# Tuning a nanobody against S-adenosylmethionine decarboxylase

The target, S-adenosylmethionine decarboxylase: MKDLAPKIYRQRLIVEGKCNHPITNNQIKEYLKKLSSVLNMKTLIDPVTHKSDKYGWAGWIHWESSGCHFYAWDKPFPFFSSDIYTCKKFDIDTAIKFTNEFFRAKEIVFKSV

The starting nanobody: QVQLVESGGGLVQAGGSLRLSCAASGRTSEIILTGWFRQAQGKEREFVATIIRFLGETYYTNSVKGRFTISRDDATNTVYLQMNSLKPEDTAIYYCAATGRYSPDLPREPSLYDYWGQGTQVTVSS

Folding the sequences together gives this model.
Amino acid sequence: MKDLAPKIYRQRLIVEGKCNHPITNNQIKEYLKKLSSVLNMKTLIDPVTHKSDKYGWAGWIHWESSGCHFYAWDKPFPFFSSDIYTCKKFDIDTAIKFTNEFFRAKEIVFKSV
Amino acid sequence: QVQLVESGGGLVQAGGSLRLSCAASGRTSEIILTGWFRQAQGKEREFVATIIRFLGETYYTNSVKGRFTISRDDATNTVYLQMNSLKPEDTAIYYCAATGRYSPDLPREPSLYDYWGQGTQVTVSS
């Protein structure tokens, strides 16, 4: 990807995983709130979640420095995608470790930009 | 699109030591596991050791615990296998392997690893 603004700090991380059990609304809210503390992000809007009959759970938290979008599916198997985008530097390994431990993921992958 | 290059193999007397190196290049930023497998003549490839990026944890096969140490140098994208107190049964081709997938149940499985080196021969004389 061509960087049109190399002096504007941007950091993106996608962490995805398979789980043994469906992810609940309360887990999504707890995850997003704890992720803020783990990454030292100041929360401006507490976690918002929504369930779609077609797509599953969606979650979002707004930080001073951007935020995290989270999606969870039950079909064809329990699966999550955590999409972190910030204007503030954060430790990728800390985010992956926390996400893995919180959901006790069966299998986990990541991509950083 | 990860390339792994092993080095450090050779001939050593029983009780001796060797350090294997695995230099990674290419799209290494997404790698979670880097480890070592070995294959003795006439046998199947077996797990030796692996190191997990974001946990800093290591796994070893039982026959090498206390003798082998796996470590990682992030600055050079290099994983090392320090092999001490070598025995003739450690004789094998040692392969470096890496993957961007982590499964706590399967870190020892060859099928989890997407990238493989060419291998380096370790021979331990009695």

The site pairs a target helix, carrying Asp93, Ile96, Lys97 and Asn100, with a strand running from Lys106 to Ser112. Numbering is sequential along each chain, with no antibody scheme, and all substitutions are in the binder. Every structure and outcome here is computed, not measured. Each step starts from the baseline, the best design so far.

## 1. p.Arg53Trp

Arg53, in CDR2, forms a salt bridge with target Asp93 and rests against Phe110. Does tryptophan make binding tighter or looser?

Looser, the prediction says, and the variant has no reliable pose. Losing the charge pair is a likely reason, so arginine stays.

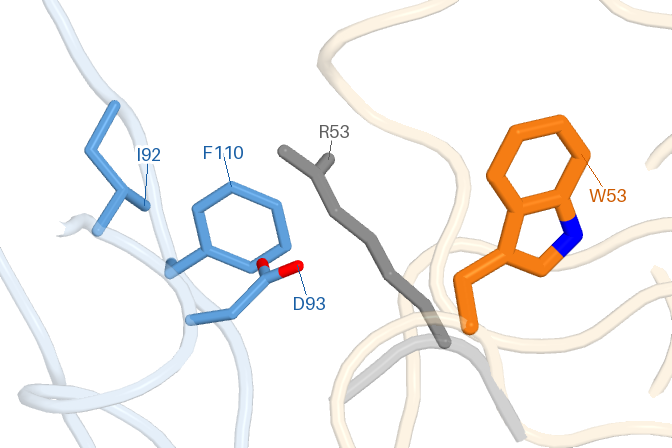
p.Arg53Trp overlaid on the baseline pose near target Asp93 and Phe110, with the old side chain gray, the new one orange and target residues blue. Here and below, any dashes link polar atoms that lie close in one sampled model; only those that persist from model to model count as bonds in the text.

## 2. p.Ser103Leu

Ser103, in CDR3, hydrogen-bonds to the backbone of target Lys106. Does binding go down with leucine?

Yes, predicted binding drops, and the binder's placement becomes uncertain. Leucine's side chain cannot make that bond, though its shape may matter as much.

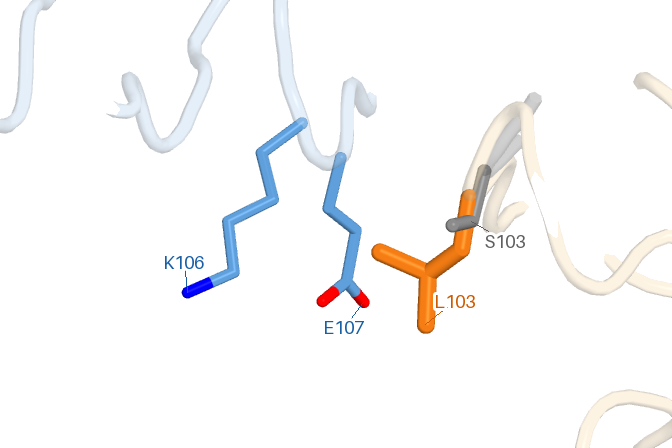
p.Ser103Leu overlaid on the baseline pose, beside target Lys106 and Glu107.

## 3. p.Tyr102Asn

Tyr102, in CDR3, lies against target Asn100 and Ile108 and shares a backbone hydrogen bond with the latter. Is asparagine affinity-enhancing, affinity-reducing or neutral?

Affinity-reducing, as modelled, with no clear binding arrangement. The shorter side chain probably cannot replace the ring's packing.

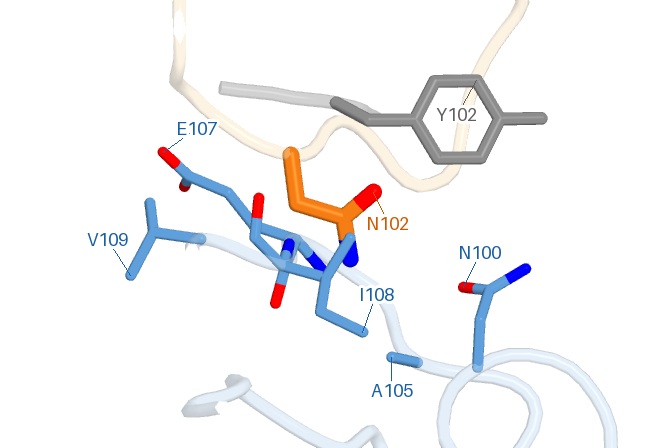
p.Tyr102Asn placed on the baseline pose, near target Asn100 and Ile108.

## 4. p.Glu30Gln, p.Ile32Leu and p.Pro104Glu

In CDR1, Glu30 contacts target Lys111, and Ile32 meets target Ile108 and Phe110. CDR3's Pro104 grazes target Ala105 and Lys106. With all three replaced, does the binder bind more or less avidly?

Less avidly, by prediction. No dependable pose emerges, and the loss cannot be pinned on one substitution.

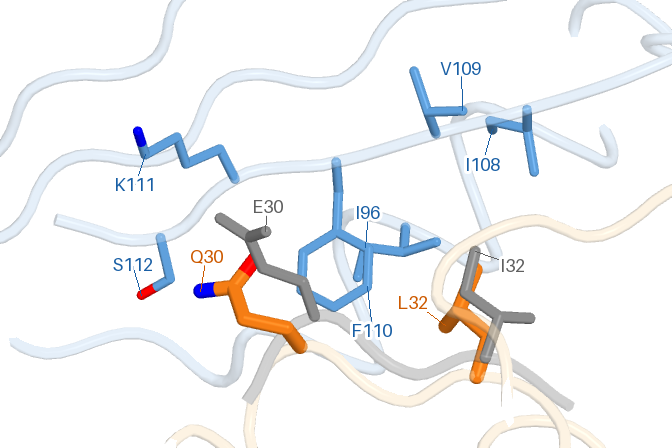
p.Ile32Leu and p.Glu30Gln near target Ile108, Phe110 and Lys111.

## 5. p.Phe54His

Phe54, in CDR2, nestles among target Asp93, Ile96, Lys97, Asn100 and Ile108. Should histidine count as a gain-of-binding substitution?

No, it is predicted to lose binding, and its pose is unresolved. A smaller, more polar ring probably suits the two target isoleucines poorly.

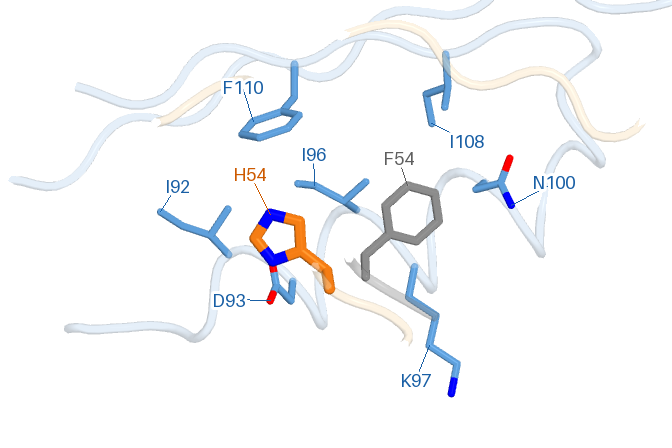
p.Phe54His overlaid on the baseline pose, among target Ile96, Lys97 and Ile108.

## 6. p.Tyr102Asp

Tyr102 still sits against target Asn100 and Ile108. Would aspartate compromise the binder's hold?

Yes, a weaker hold is expected, with no trustworthy pose. Putting a charge beside a hydrophobic residue while removing the ring is plausibly costly. The starting design remains the baseline.

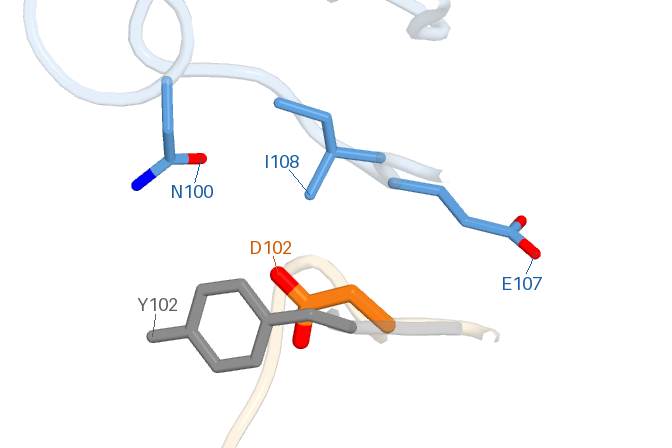
p.Tyr102Asp on the baseline pose, near target Asn100, Glu107 and Ile108.

## 7. p.Gly100Phe

Gly100, in CDR3, only brushes target Ile108 and Val109. Is binding tighter or looser with phenylalanine?

Tighter, by prediction, and Phe100 joins the baseline. It too only brushes those residues, so contacts do not explain the gain. Replacing a flexible glycine may steady the loop.

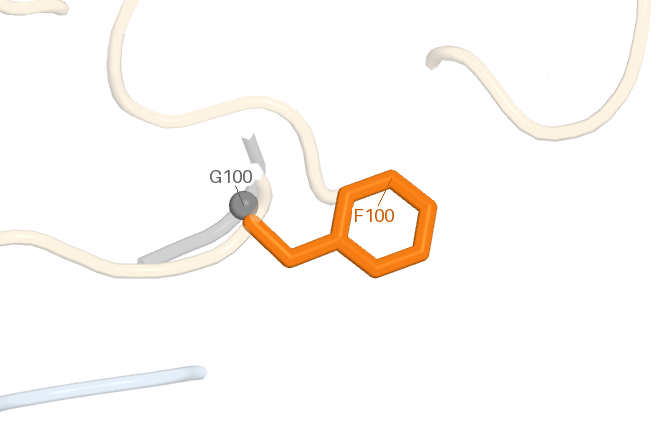
p.Gly100Phe, with no target residue near enough to draw.

## 8. p.Ile32Ala

In this baseline, Ile32 leans on target Phe110. Does binding fall with alanine?

No, computed binding rises, and Ala32 is carried forward. It still touches target Phe110, which binder Phe54 now reaches too. The smaller side chain may leave room for the two rings to meet.

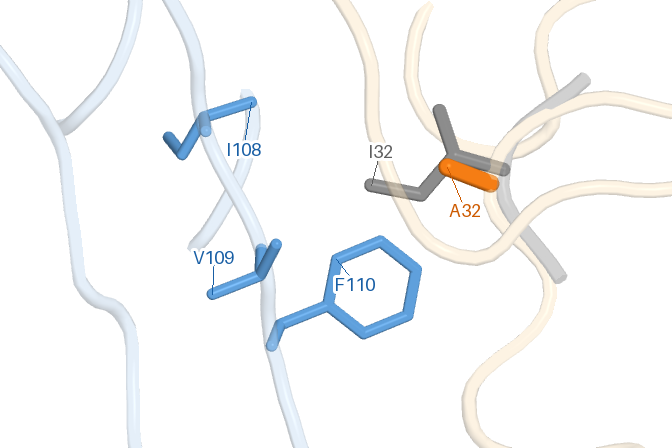
p.Ile32Ala beside target Ile108, Val109 and Phe110.

## 9. p.Glu30Asp

Glu30 lies against target Lys111. Does the shorter aspartate enhance affinity, reduce it or leave it alone?

The prediction is about neutral, so Glu30 stays. Aspartate keeps the charge and the contact, suggesting that length matters little. Binder Arg53 gains packing against target Asp93, while binder Arg27 approaches the like-charged target Lys111.

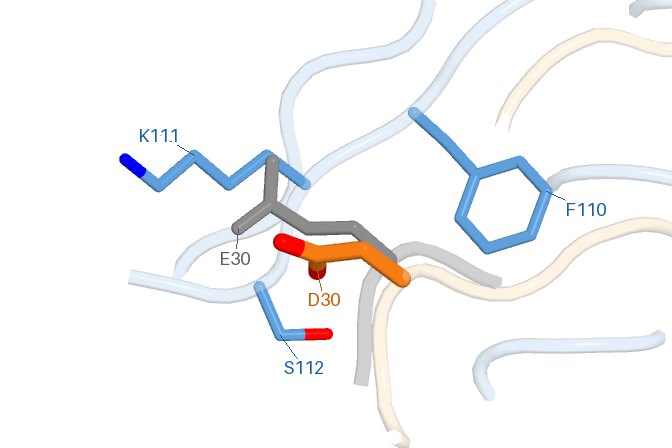
p.Glu30Asp beside target Phe110, Lys111 and Ser112.

## 10. p.Arg101Tyr

Arg101, in CDR3, makes a salt bridge with target Glu107 and contacts target Val109. Is binding more or less avid with tyrosine?

Less avid, in the model. Tyr101 rests against Glu107 but loses both the salt bridge and the Val109 contact, and either loss could contribute.

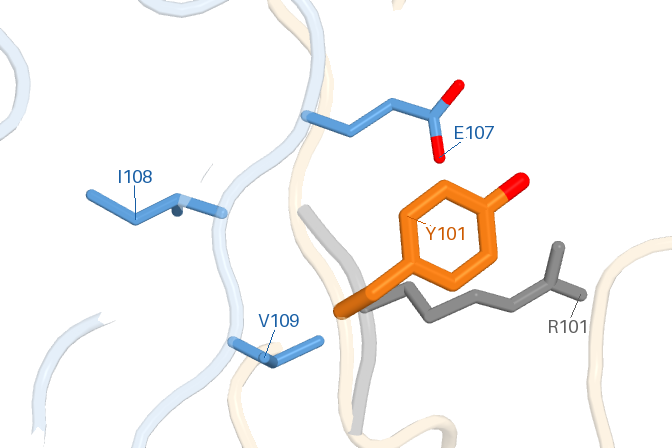
p.Arg101Tyr near target Glu107 and Val109.

## 11. p.Tyr102His

Tyr102 spans target Asn100 and Ile108. Is histidine, another ring, a gain for binding?

No, it is a predicted loss. His102 keeps the backbone bond and packing with Ile108 but no longer contacts Asn100. Tyrosine's reach from strand to helix seems to matter.

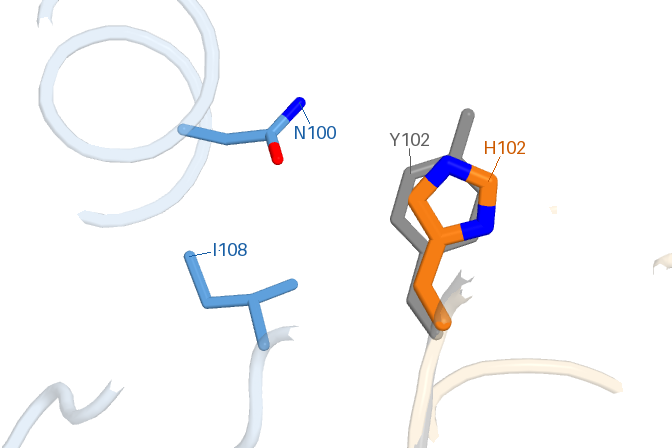
p.Tyr102His with target Asn100 and Ile108.

## 12. p.Phe54Trp

Phe54 now touches target Phe110 as well as Asp93, Ile96, Lys97, Asn100 and Ile108. Would tryptophan weaken the hold?

Yes, the modelled hold weakens. Trp54 loses target Asn100, and binder Ala32 loses target Phe110. The larger ring may nudge the neighbouring contacts out of place.

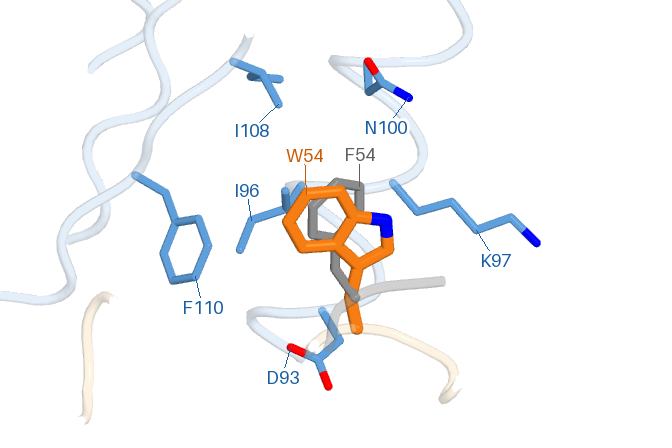
p.Phe54Trp among target Ile96, Asn100 and Phe110.

## 13. p.Tyr102Asp

With Phe100 and Ala32 in the binder, Tyr102 retains its contacts with target Asn100 and Ile108. Does aspartate bind more tightly or more loosely in this setting?

Far more loosely, by prediction, and without a convincing pose. As in step 6, a short acid seems a poor replacement for the ring.

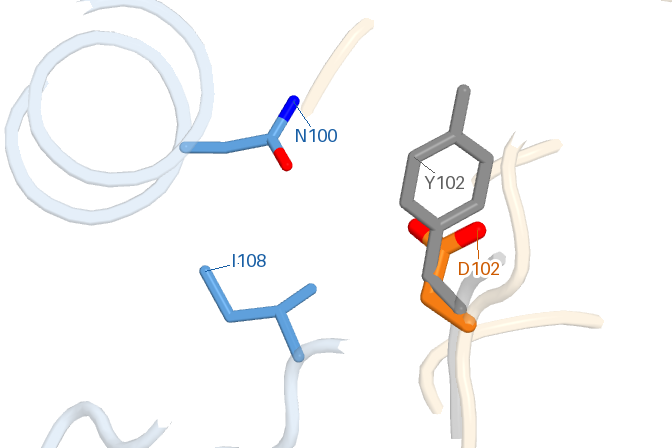
p.Tyr102Asp overlaid on the baseline pose, by target Asn100 and Ile108.

## 14. p.Ser29Gly, p.Phe54Tyr and p.Pro104Val

CDR1's Ser29 skims target Phe110 and Ser112, Phe54 bridges the target's helix and strand, and Pro104 grazes target Ala105 and Lys106. Does changing all three lower binding?

Yes, predicted binding falls sharply, and no pose is well supported. An added hydroxyl at 54 or looser loops could be responsible, but the effects cannot be separated.

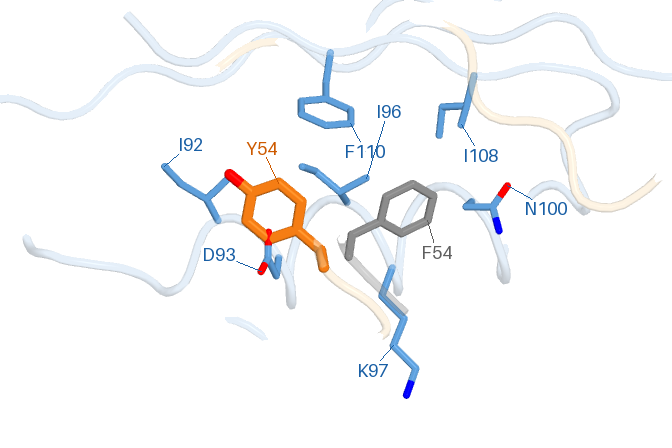
p.Phe54Tyr on the baseline pose, among target Ile96, Asn100 and Phe110.

## 15. p.Glu30Ser, p.Ala32Asn and p.Phe100Gly

Glu30 contacts target Lys111, Ala32 meets target Phe110, and Phe100 brushes target Ile108 and Val109. Is this trio affinity-enhancing, affinity-reducing or neutral?

Strongly affinity-reducing, as computed, with the binder's position left uncertain. It removes both earlier beneficial substitutions, which probably contributes, though each one's share is unknown.

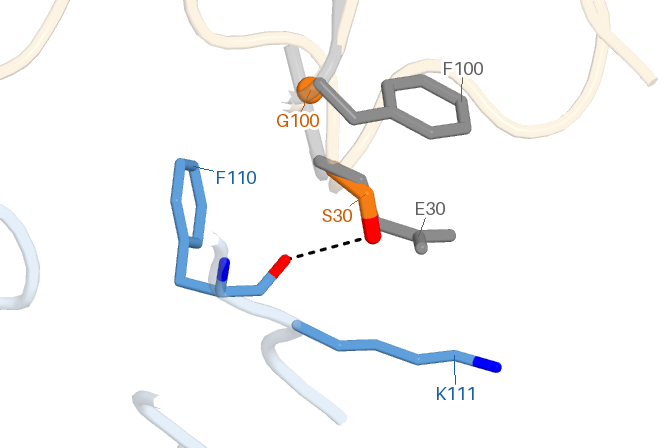
p.Glu30Ser and p.Phe100Gly, with target Phe110 and Lys111.

## 16. p.Ser103Ile, p.Pro107Leu and p.Arg108Gly

Ser103 hydrogen-bonds to the backbone of target Lys106, while binder Pro107 and Arg108, also in CDR3, make no lasting target contact. Does the variant bind more or less avidly?

More avidly, the prediction suggests, and all three enter the baseline. Ile103 trades the hydrogen bond for packing against target Glu107, while Leu107 and Gly108 still lack steady contacts. Binder Phe54 loses target Ile108, and binder Arg101 loses its salt bridge.

The contacts alone do not explain the gain, and no single substitution can claim it. Since leucine at 103 fared worse, side-chain shape or a reshaped loop may be involved.

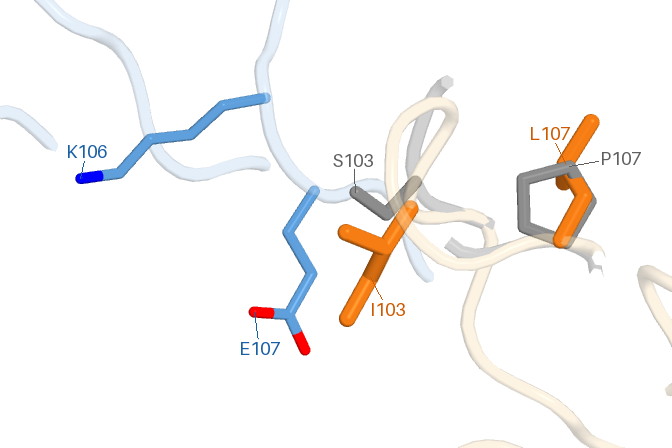
p.Ser103Ile and p.Pro107Leu, with target Lys106 and Glu107.

## 17. p.Phe54Trp

Phe54 now contacts target Asp93, Ile96, Lys97, Asn100 and Phe110. Does tryptophan gain binding on this baseline?

No, predicted binding declines. Trp54 picks up target Ile108 but loses Asn100, while binder Ala32 and Arg101 lose target Phe110 and Val109, respectively. Again, the extra bulk seems disruptive.

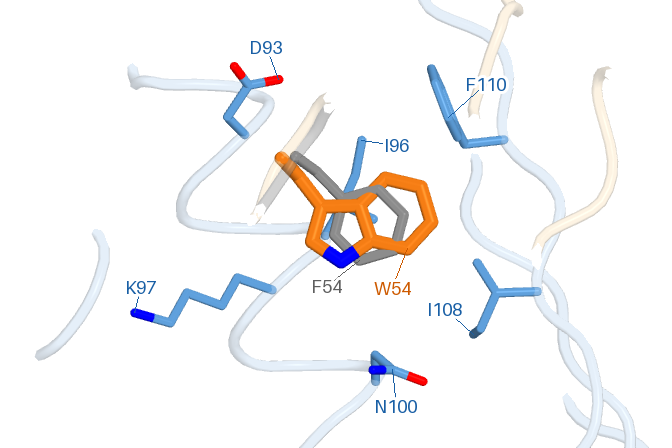
p.Phe54Trp among target Asn100, Ile108 and Phe110.

## What this target wants

The best design comes from step 16 and is predicted to bind far better than the start, with a confidently modelled interface. It carries p.Ile32Ala, p.Gly100Phe, p.Ser103Ile, p.Pro107Leu and p.Arg108Gly.

Its sequence: QVQLVESGGGLVQAGGSLRLSCAASGRTSEIALTGWFRQAQGKEREFVATIIRFLGETYYTNSVKGRFTISRDDATNTVYLQMNSLKPEDTAIYYCAATFRYIPDLLGEPSLYDYWGQGTQVTVSS

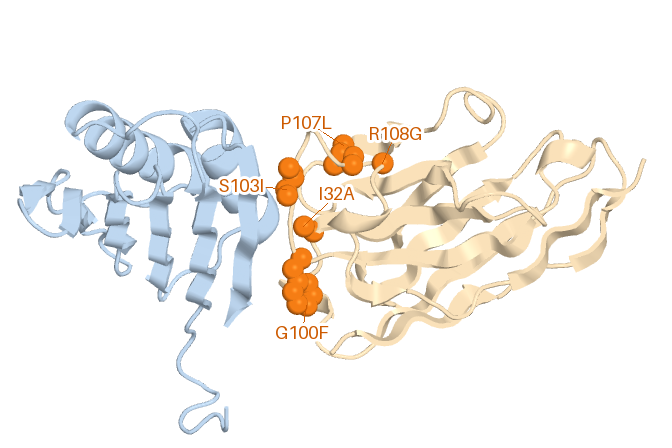
The final complex, with the target pale blue, the binder pale orange and the substituted side chains as orange spheres.

The predictions favor two aromatic anchors on the binder: Phe54 against the target's helix and Phe110, and Tyr102 across target Asn100 and Ile108. They also favor arginine at 53, paired with target Asp93, and at 101, against target Val109. In the final model, binder Leu55 contacts target Lys97, and framework Arg72 also pairs with target Asp93, despite the nearby negative charge of binder Asp74.

Around this core, they favor a small alanine at 32, phenylalanine over glycine at 100, and Ile103, Leu107 and Gly108 as a set. Either acid serves at 30. They disfavor histidine or tryptophan at 54, smaller polar or acidic residues at 102, and the aromatic replacements tried for Arg53 and Arg101.